# Editing an antibody Fv against Lactobacillus thiol reductase thioredoxin

The target was thiol reductase thioredoxin from Lactobacillus: MNAKKADHLFTKKDRKDRYLYIGRPTCYYCRQYSPVLKDFSKLIKHKLYYLDVSASSKNDSYAFDVLQIPGTPTVMRINNGDVANAWVGGGKSASELYSFLKNN

The starting Fv, numbered sequentially along each chain, was: VH: EVQLVESGGGVVQPGGSLRLSCVASGFTFSDSSMNWVRQAPGKGLEWVAFVRKDSRFKYYAESVRGRFTISRDDSKNTVFLQMDSLRPEDTAIYYCAKGNYVRRGPYNANALDHWGQGTLVTVSS VL: QSALTQPASVSGSPGQSITISCTGTSSDIGNLYSLSWYRQHPGEAPKAIIFDVSKRPSGISNRFSGSKFGNTASLTISGLQAEDEADYYCAALDRSITKLFGGGTKVTVL

A model of the two together, with the target as the first chain:
């Protein structure tokens, strides 16, 4: 998805969880985390959205200048227009990541 | 010269409300994210909230989530903190601070490069 | 309790060098993303002295330097002067994108 579609996730005020993965194909830790994210996407009731920071300068600027993520991979739970929880750097299993992101 | 001037502090009873204001000058306000940081008497710094330059993204510390609301009016170069359901532990000097947007590859520098002088909030029965 | 641990106090004599540590306490907090340092003189607002681990804002003396090794950042003040007597705070993002301040370090010039 692009930055505009990602920003739209923050306009939803319906109290539903939405999950955003921010990464890039050349990131070593993103590649290591890819199998976990596939399993994680099966645990959530909704689509795992993906913002590729390497796909355009607009995506990169949105992730790092607007959302101010500290690095990739980053997985966010978005609820009611806000970042409800986030996890940076990988390392959690799919079930651990799901449990962690739901806890807030 | 960047200047940030807080106002709206005072004494309120528990359960009361206050609205803080921070008026900014010396930079393009509409391009900056703005932060509130508080310091209880004799204690350290605690980050409270920030708002993105387009007001679409707001973030709150867990201790204030659901009670405080950050907002901004770019036409007046002003950021606000609406504080509701105040508690004695909210007693602090509240500082307005400007975020620094220096890019570093996959990392973002989040320094608070300019600070106001603060406004005192006292929550006391 | 802060997840960034600083010593409560550090002291030194004029002309000496001192170092203040800032340590993240777990693997969930272990990367010190976007680390910065702030100085606060008594009765005054904090002032940024180091950002991005080691960079000085304009107007900050080169007596202040920052570094990071593993999960510990360090602020070093060389050529200690009376005006360096203040409280010093580190700040960073954790892996859940929460902005954190250390508990602060009181620097005393003897």
């Amino acid at each position: 998805m692009n930055a505009k579609k990602a920003d739209h996730l923050f306009t939803k005020k319906d109290r539903k969880d939405r999950y955003l993965y921010i990464g890039r194909p050349t990131c070593y830790y993103c590649r290591q985390y890819s199998p976990v994210l596939k399993d994680f996407s099966k645990l959530i009731k909704h689509k795992l959205y993906y913002l590729d920071v390497s796909a355009s300068s607009k995506n990169d600027s949105y992730a790092f200048d607007v959302l101010q993520i500290p690095g990739t991979p980053t997985v966010m739970r978005i609820n009611n227009g806000d970042v409800a929880n986030a996890w940076v750097g990988g390392g959690k299993s799919a079930s651990e990541l799901y449990s962690f992101l739901k806890n807030n | 010269e960047v200047q940030l001037v807080e106002s709206g502090g005072g004494v309120v009873q528990p359960g009361g409300s206050l609205r803080l204001s921070c008026v900014a000058s010396g930079f393009t306000f509409s391009d900056s994210s703005m932060n509130w940081v508080r310091q209880a008497p004799g204690k350290g710094l605690e980050w409270v909230a920030f708002v993105r330059k387009d007001s679409r993204f707001k973030y709150y510390a867990e201790s204030v989530r659901g009670r405080f609301t950050i907002s901004r009016d770019d036409s007046k170069n002003t950021v606000f903190l609406q504080m509701d359901s105040l508690r004695p532990e909210d007693t602090a000097i509240y500082y307005c601070a400007k975020g620094n947007y220096v890019r570093r590859g996959p990392y973002n520098a989040n320094a608070l490069d300019h600070w106001g002088q603060g406004t005192l909030v006292t929550v006391s029965s | 309790q802060s997840a960034l641990t600083q010593p409560a106090s550090v002291s030194g004599s004029p002309g000496q060098s001192i170092t203040i540590s800032c340590t993240g306490t777990s693997s969930d907090i272990g990367n010190l993303y976007s680390l910065s340092w702030y100085r606060q003189h008594p009765g005054e607002a904090p002032k940024a002295i180091i950002f991005d681990v080691s960079k000085r804002p304009s107007g900050i003396s080169n007596r202040f330097s920052g570094s990071k090794f593993g999960n510990t950042a360090s602020l070093t003040i060389s050529g200690l002067q009376a005006e360096d007597e203040a409280d010093y705070y580190c700040a960073a993002l954790d892996r859940s994108i929460t902005k954190l301040f250390g508990g602060g370090t009181k620097v005393t010039v003897l």

Every structure and outcome here was computed, and none was measured in an assay.

## The heavy-chain loops and CDR-L3

The first variant carried H:P106Y in CDR-H3 (H: and L: mark the binder's heavy and light chains, and target residues have no prefix). The proline only grazed R24, F64, P70 and G71. The edit made the binder stickier toward the target in the prediction, so this variant became the template, the best design so far and the base for further edits.

The tyrosine rested against R24, and an aromatic ring is a good partner for an arginine. H:N108 gained a backbone hydrogen bond with P70 and framework residue H:R65 bonded to N104, while H:R103 lost its salt bridge to D65. Removing the proline may also have let the loop settle better.

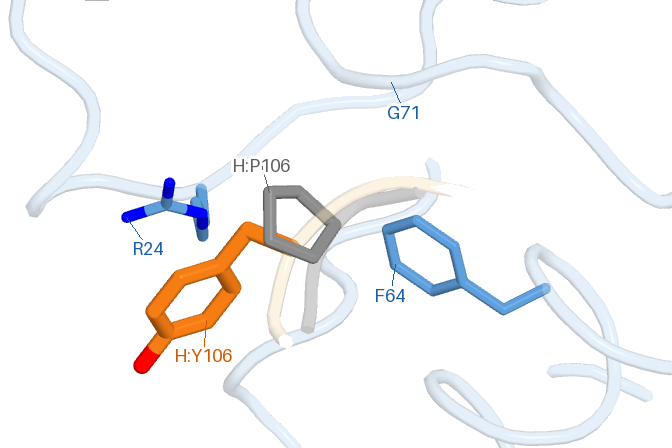
H:P106Y beside R24, F64 and G71, with the old side chain in gray, the new one in orange and target residues in blue. These views use one predicted model apiece and draw its polar contacts as dashes; a bond that most other predictions lack is treated as absent in the text.

Next, H:F57E in CDR-H2 was paired with L:R95V in CDR-L3. H:F57 lay against F10, L67 and V83, while L:R95 covered W87, V88 and G89 and hydrogen-bonded to the backbone from V88 to G90. This variant was predicted to be a much weaker binder than the template. It could not be placed reliably on the target. A charge on a greasy patch and a short, branched side chain at L:95 were both plausible liabilities, but their effects could not be separated.

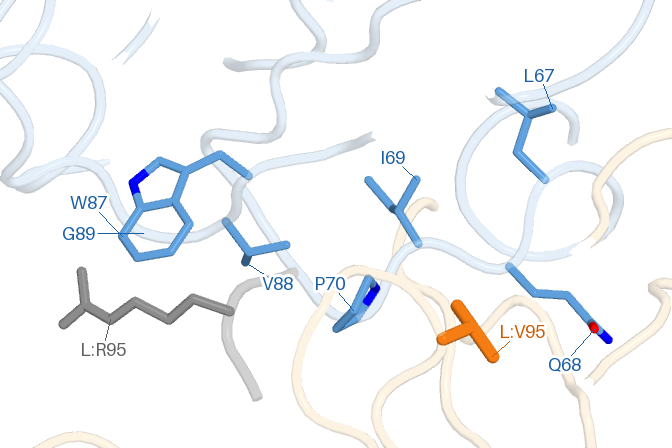
L:R95V overlaid on the template's pose, near W87, V88 and G89.

H:R103W came with L:L93Q. In CDR-H3, H:R103 formed a salt bridge with D60 and leaned on F64, and in CDR-L3, L:L93 touched P70. The pair brought a large loss in predicted affinity. The Fv docked differently, with the tryptophan against Q68, I69, P70 and V88 and bonded to the Q68 backbone, and the glutamine bonded to the P70 backbone. These contacts apparently did not make up for the original arrangement.

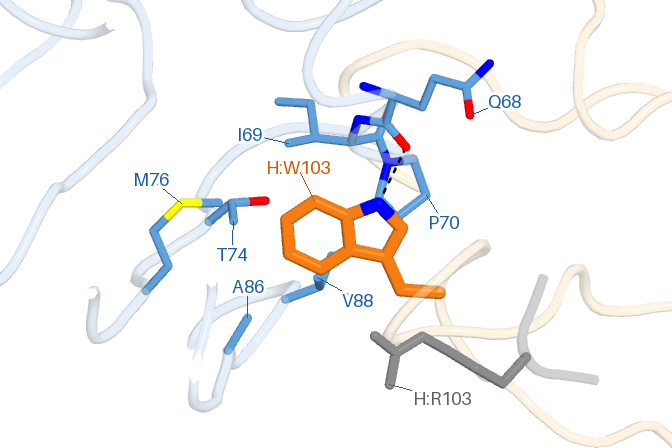
H:R103W near Q68, I69, P70 and V88, with the old binder overlaid on the new pose.

The same positions then received H:R103Y and L:L93F, again replacing the contacts with D60, F64 and P70. This variant was expected to bind far less tightly than the template, and no dependable pose emerged. Both pairs removed the charge facing D60, but both also changed L:L93, so neither isolated the cause.

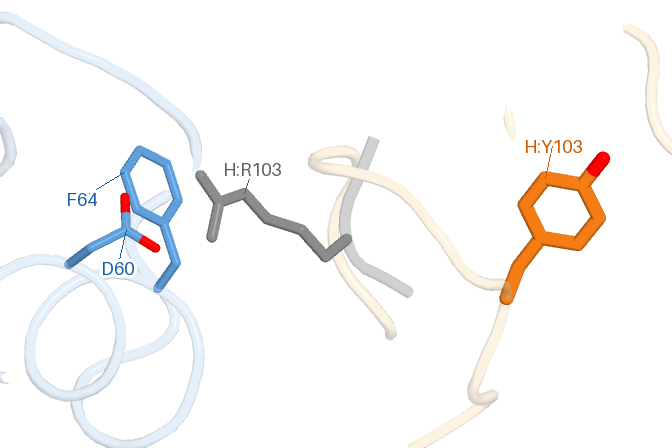
H:R103Y overlaid on the template's pose, beside D60 and F64.

## CDR-L3 and CDR-H2 along the target's strands

L:I97V trimmed one methyl group from an isoleucine nestled against P70, A86 and V88. The edit left the binder far less sticky in the model. With no trustworthy pose to inspect, the reason stayed uncertain, though valine may have been too short to fill this hydrophobic spot.

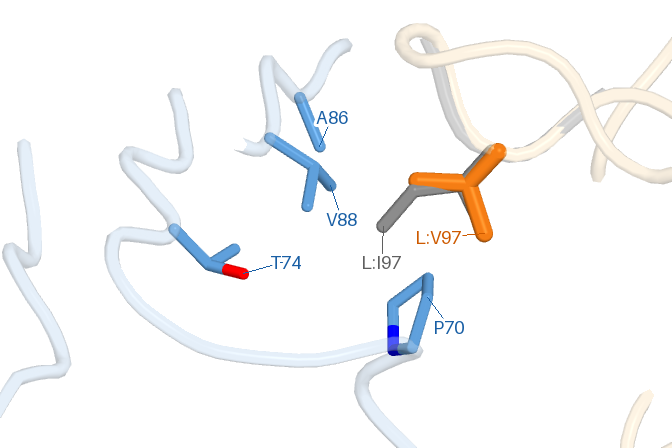
L:I97V among P70, T74, A86 and V88.

L:R95Q replaced the arginine that ran along W87, V88 and G89 and bonded to the backbone there and at G90. The variant was the stronger predicted binder and became the template. Glutamine still lay on W87 and V88, kept the backbone pairing with V88, and bonded to the V88 and G90 backbone. The positive charge was evidently dispensable, and a neutral amide may have served these backbone groups at a lower cost in shed water.

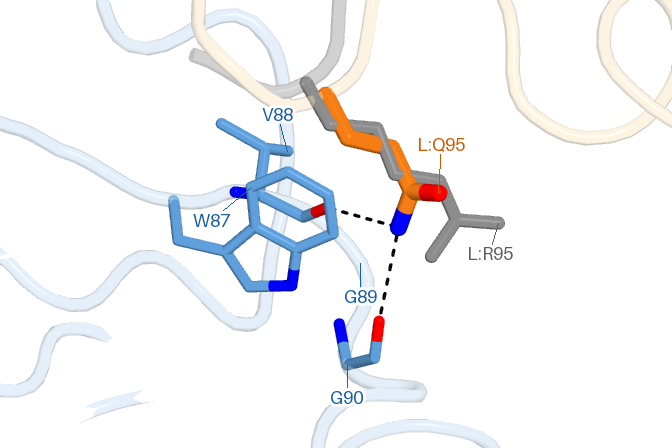
L:R95Q alongside W87, V88, G89 and G90.

H:F57Q removed a ring that now sat on L67 and V83. It gave a gain in computed affinity and was carried forward. The glutamine stayed against V83 and bonded to the L67 backbone, which H:R52 released. H:K53 moved onto Q68, and L:I97 left A86. The site seemed to suit a neutral side chain that could both pack and donate a hydrogen bond, which the earlier glutamate could not have done.

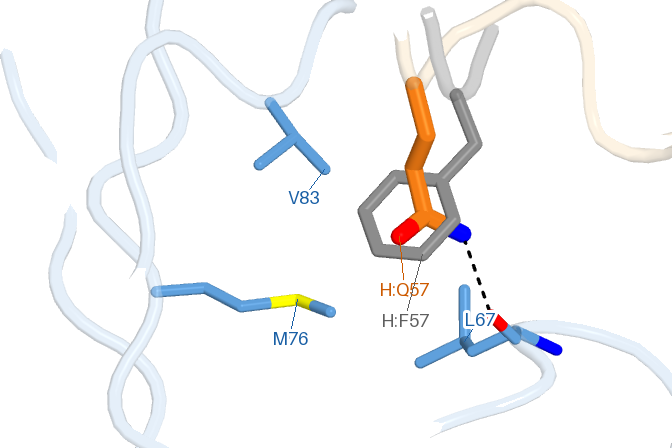
H:F57Q next to L67, M76 and V83.

L:I97L changed the shape of a residue that, in this template, touched only V88. The variant was predicted to bind about as tightly as the template, so isoleucine stayed. Leucine reached both P70 and V88, while H:R52 shifted its backbone bond from Q68 to L67 and H:R65 no longer lay against N104. Taken with the valine result, this suggested that size mattered more here than branching.

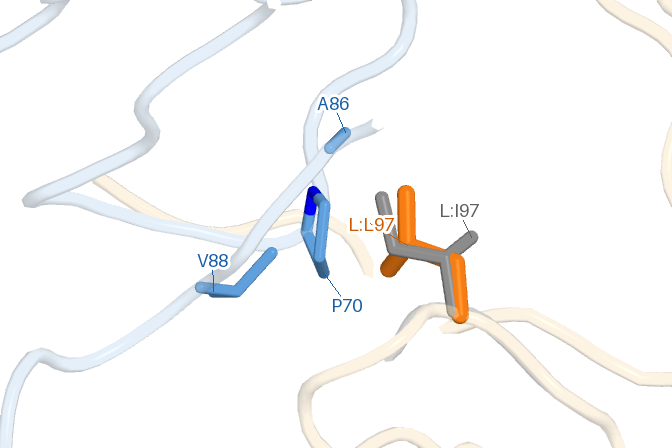
L:I97L against P70, A86 and V88.

L:S96G deleted a small side chain tucked against W87 and F100. It rendered the binder much less sticky in the prediction. Glycine merely brushed A86, W87 and F100, and H:R52 moved from Q68 to V66 and L67. Lost packing and a floppier CDR-L3 were both likely contributors.

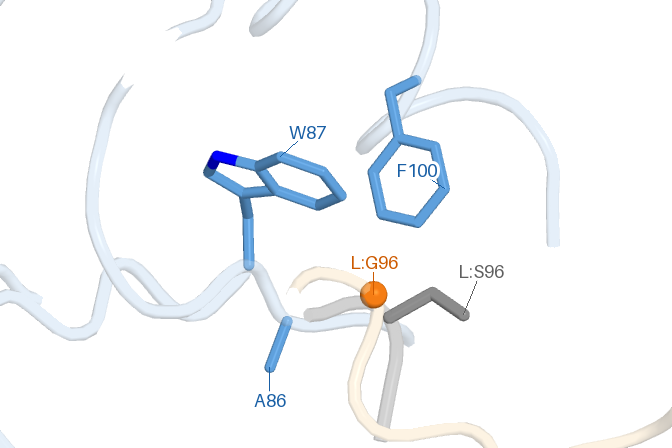
L:S96G near A86, W87 and F100.

## The target's charged residues and P70

H:R56F was combined with H:Y106E. In CDR-H2, H:R56 formed a salt bridge with D7, rested on F10 and paired its backbone with V83, while H:Y106 lay on R24. The variant was by far the weaker binder in the model. Phenylalanine contacted F10 and L67, and glutamate made a salt bridge with R24, but the D7 bridge and V83 pairing were gone. L:I97 regained A86 and L:Y33 left V88. Either edit could have been responsible, and a new ion pair was not enough to rescue the combination.

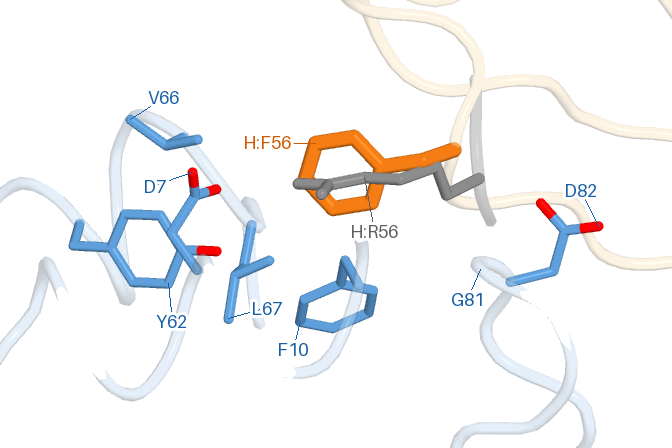
H:R56F with D7, F10, V66 and L67 among the surrounding residues.

H:R103S changed the arginine on D60 and F64, this time alone. A steep loss in affinity was predicted. Serine made no lasting contact, the pose shifted, and H:R52 and H:K53 lost backbone bonds to Q68 and D65, respectively. This isolated the arginine's importance: its reach and charge probably anchored the Fv, which would also fit the tryptophan and tyrosine variants.

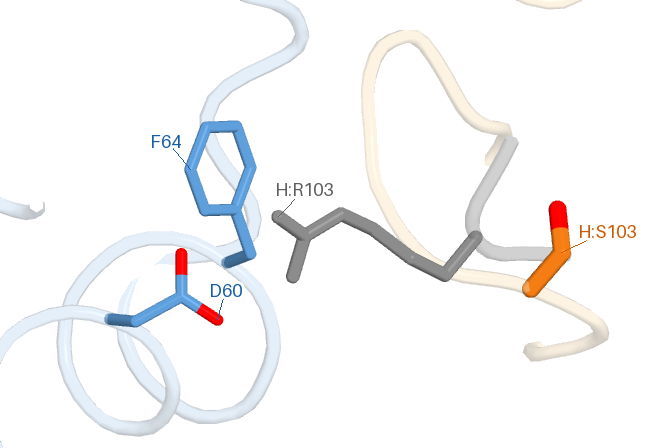
H:R103S facing D60 and F64.

L:Y33T in CDR-L1 came with L:L93Y. Both original residues pressed on P70, and L:Y33 also met V88. The variant was computed to bind much less tightly than the template. Neither replacement held a contact with the target. H:K53 left Q68 and H:Q57 lost its L67 bond, although H:R52 picked up L67 and L:I97 picked up A86. Disrupting the hydrophobic cover over P70 was a likely cause, with each edit's share unknown.

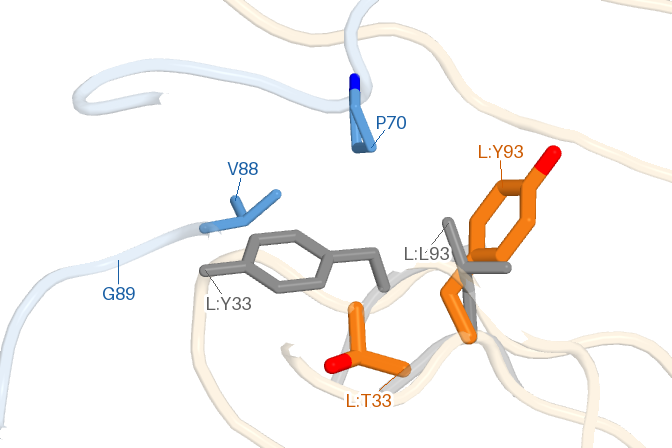
L:Y33T and L:L93Y around P70, V88 and G89.

## The F64–P70 stretch and the base of CDR-L3

H:N108L replaced a CDR-H3 asparagine that bonded to the backbones of F64 and I69 and paired its own backbone with P70. The edit made the binder no more or less sticky in the prediction and was not kept. Leucine rested on Q68, the P70 pairing survived, and H:Y106 gained V53 and F64. The added packing may have offset the lost side-chain bonds.

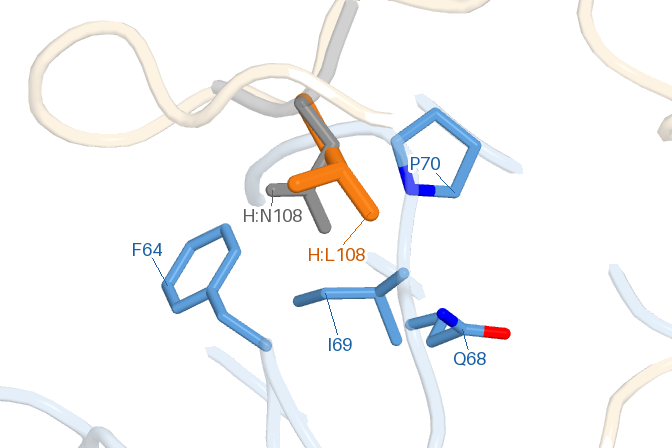
H:N108L beside F64, Q68, I69 and P70.

H:N108S put a smaller polar residue in place of the same asparagine, with its bonds to F64, I69 and P70. As modelled, this binder was neither stronger nor weaker, and the template stood. Serine kept the I69 bond and the P70 pairing, and H:Y106 again reached V53 and F64. The main-chain bond, common to all three residues, seemed to matter more than the side chain.

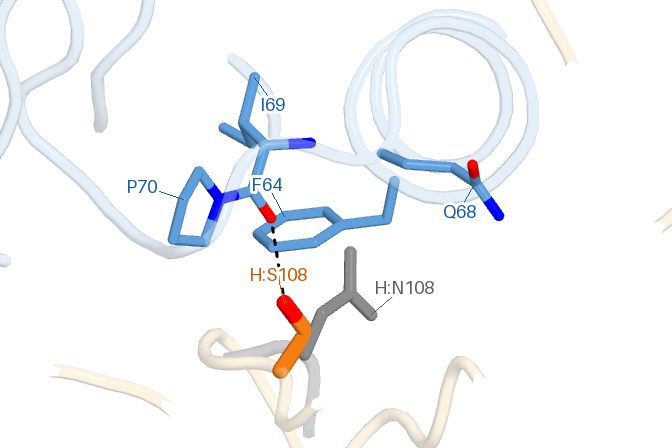
H:N108S beside F64, Q68, I69 and P70.

L:T98R and L:K99W changed two CDR-L3 residues that had no stable contact with the target. Together they brought a gain in predicted affinity, and the variant became the template. The arginine only skimmed N85 and the tryptophan had no steady target contact. H:R52 moved from Q68 to L67, taking over the backbone bond from H:Q57, and H:R65 bonded to the N104 backbone. The edited residues' own contacts did not explain the gain, which may have come indirectly through loop shape.

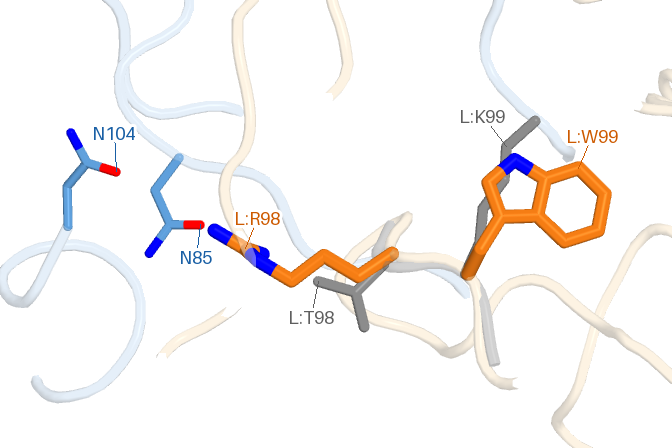
L:T98R and L:K99W, with N85 and N104 shown.

H:Y101Q replaced a CDR-H3 tyrosine lying on Q68. The variant was expected to bind about as tightly as the template and was set aside. Glutamine kept the Q68 contact and added a bond to the F64 backbone, while H:R52 gained Q68 and H:R65 lost its N104 bond. The ring was apparently not essential.

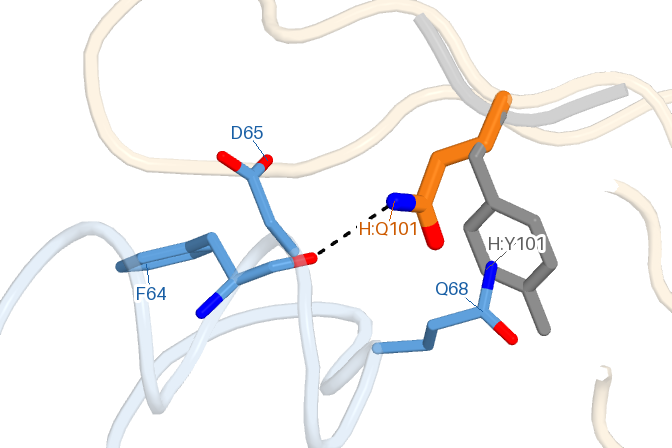
H:Y101Q near F64, D65 and Q68.

## The whole interface

The best design carried H:F57Q, H:P106Y, L:R95Q, L:T98R and L:K99W. It had a confidently modelled interface and was predicted to bind far more strongly than the starting Fv.

Its sequence was: VH: EVQLVESGGGVVQPGGSLRLSCVASGFTFSDSSMNWVRQAPGKGLEWVAFVRKDSRQKYYAESVRGRFTISRDDSKNTVFLQMDSLRPEDTAIYYCAKGNYVRRGYYNANALDHWGQGTLVTVSS VL: QSALTQPASVSGSPGQSITISCTGTSSDIGNLYSLSWYRQHPGEAPKAIIFDVSKRPSGISNRFSGSKFGNTASLTISGLQAEDEADYYCAALDQSIRWLFGGGTKVTVL

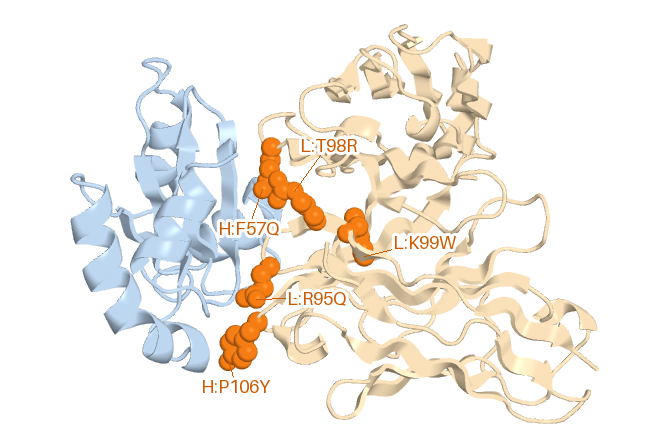
The final complex, with the target in pale blue, the binder in pale orange and side chains that differ from the start as orange spheres.

The predictions favored arginine at H:103 to reach D60 and F64, tyrosine over proline at H:106 against R24, and neutral glutamines at H:57 by V83 and at L:95 along W87–G90. They favored serine over glycine at L:96 against W87 and F100, and isoleucine or leucine at L:97 by P70 and V88. On the evidence of paired edits only, they also favored keeping H:R56 on D7, keeping L:Y33 and L:L93 over P70, and including L:R98 with L:W99. H:101 and H:108 tolerated the replacements tried. The changes to avoid were losing the arginine opposite D60, shrinking L:96 or L:97, and stripping the cover from P70.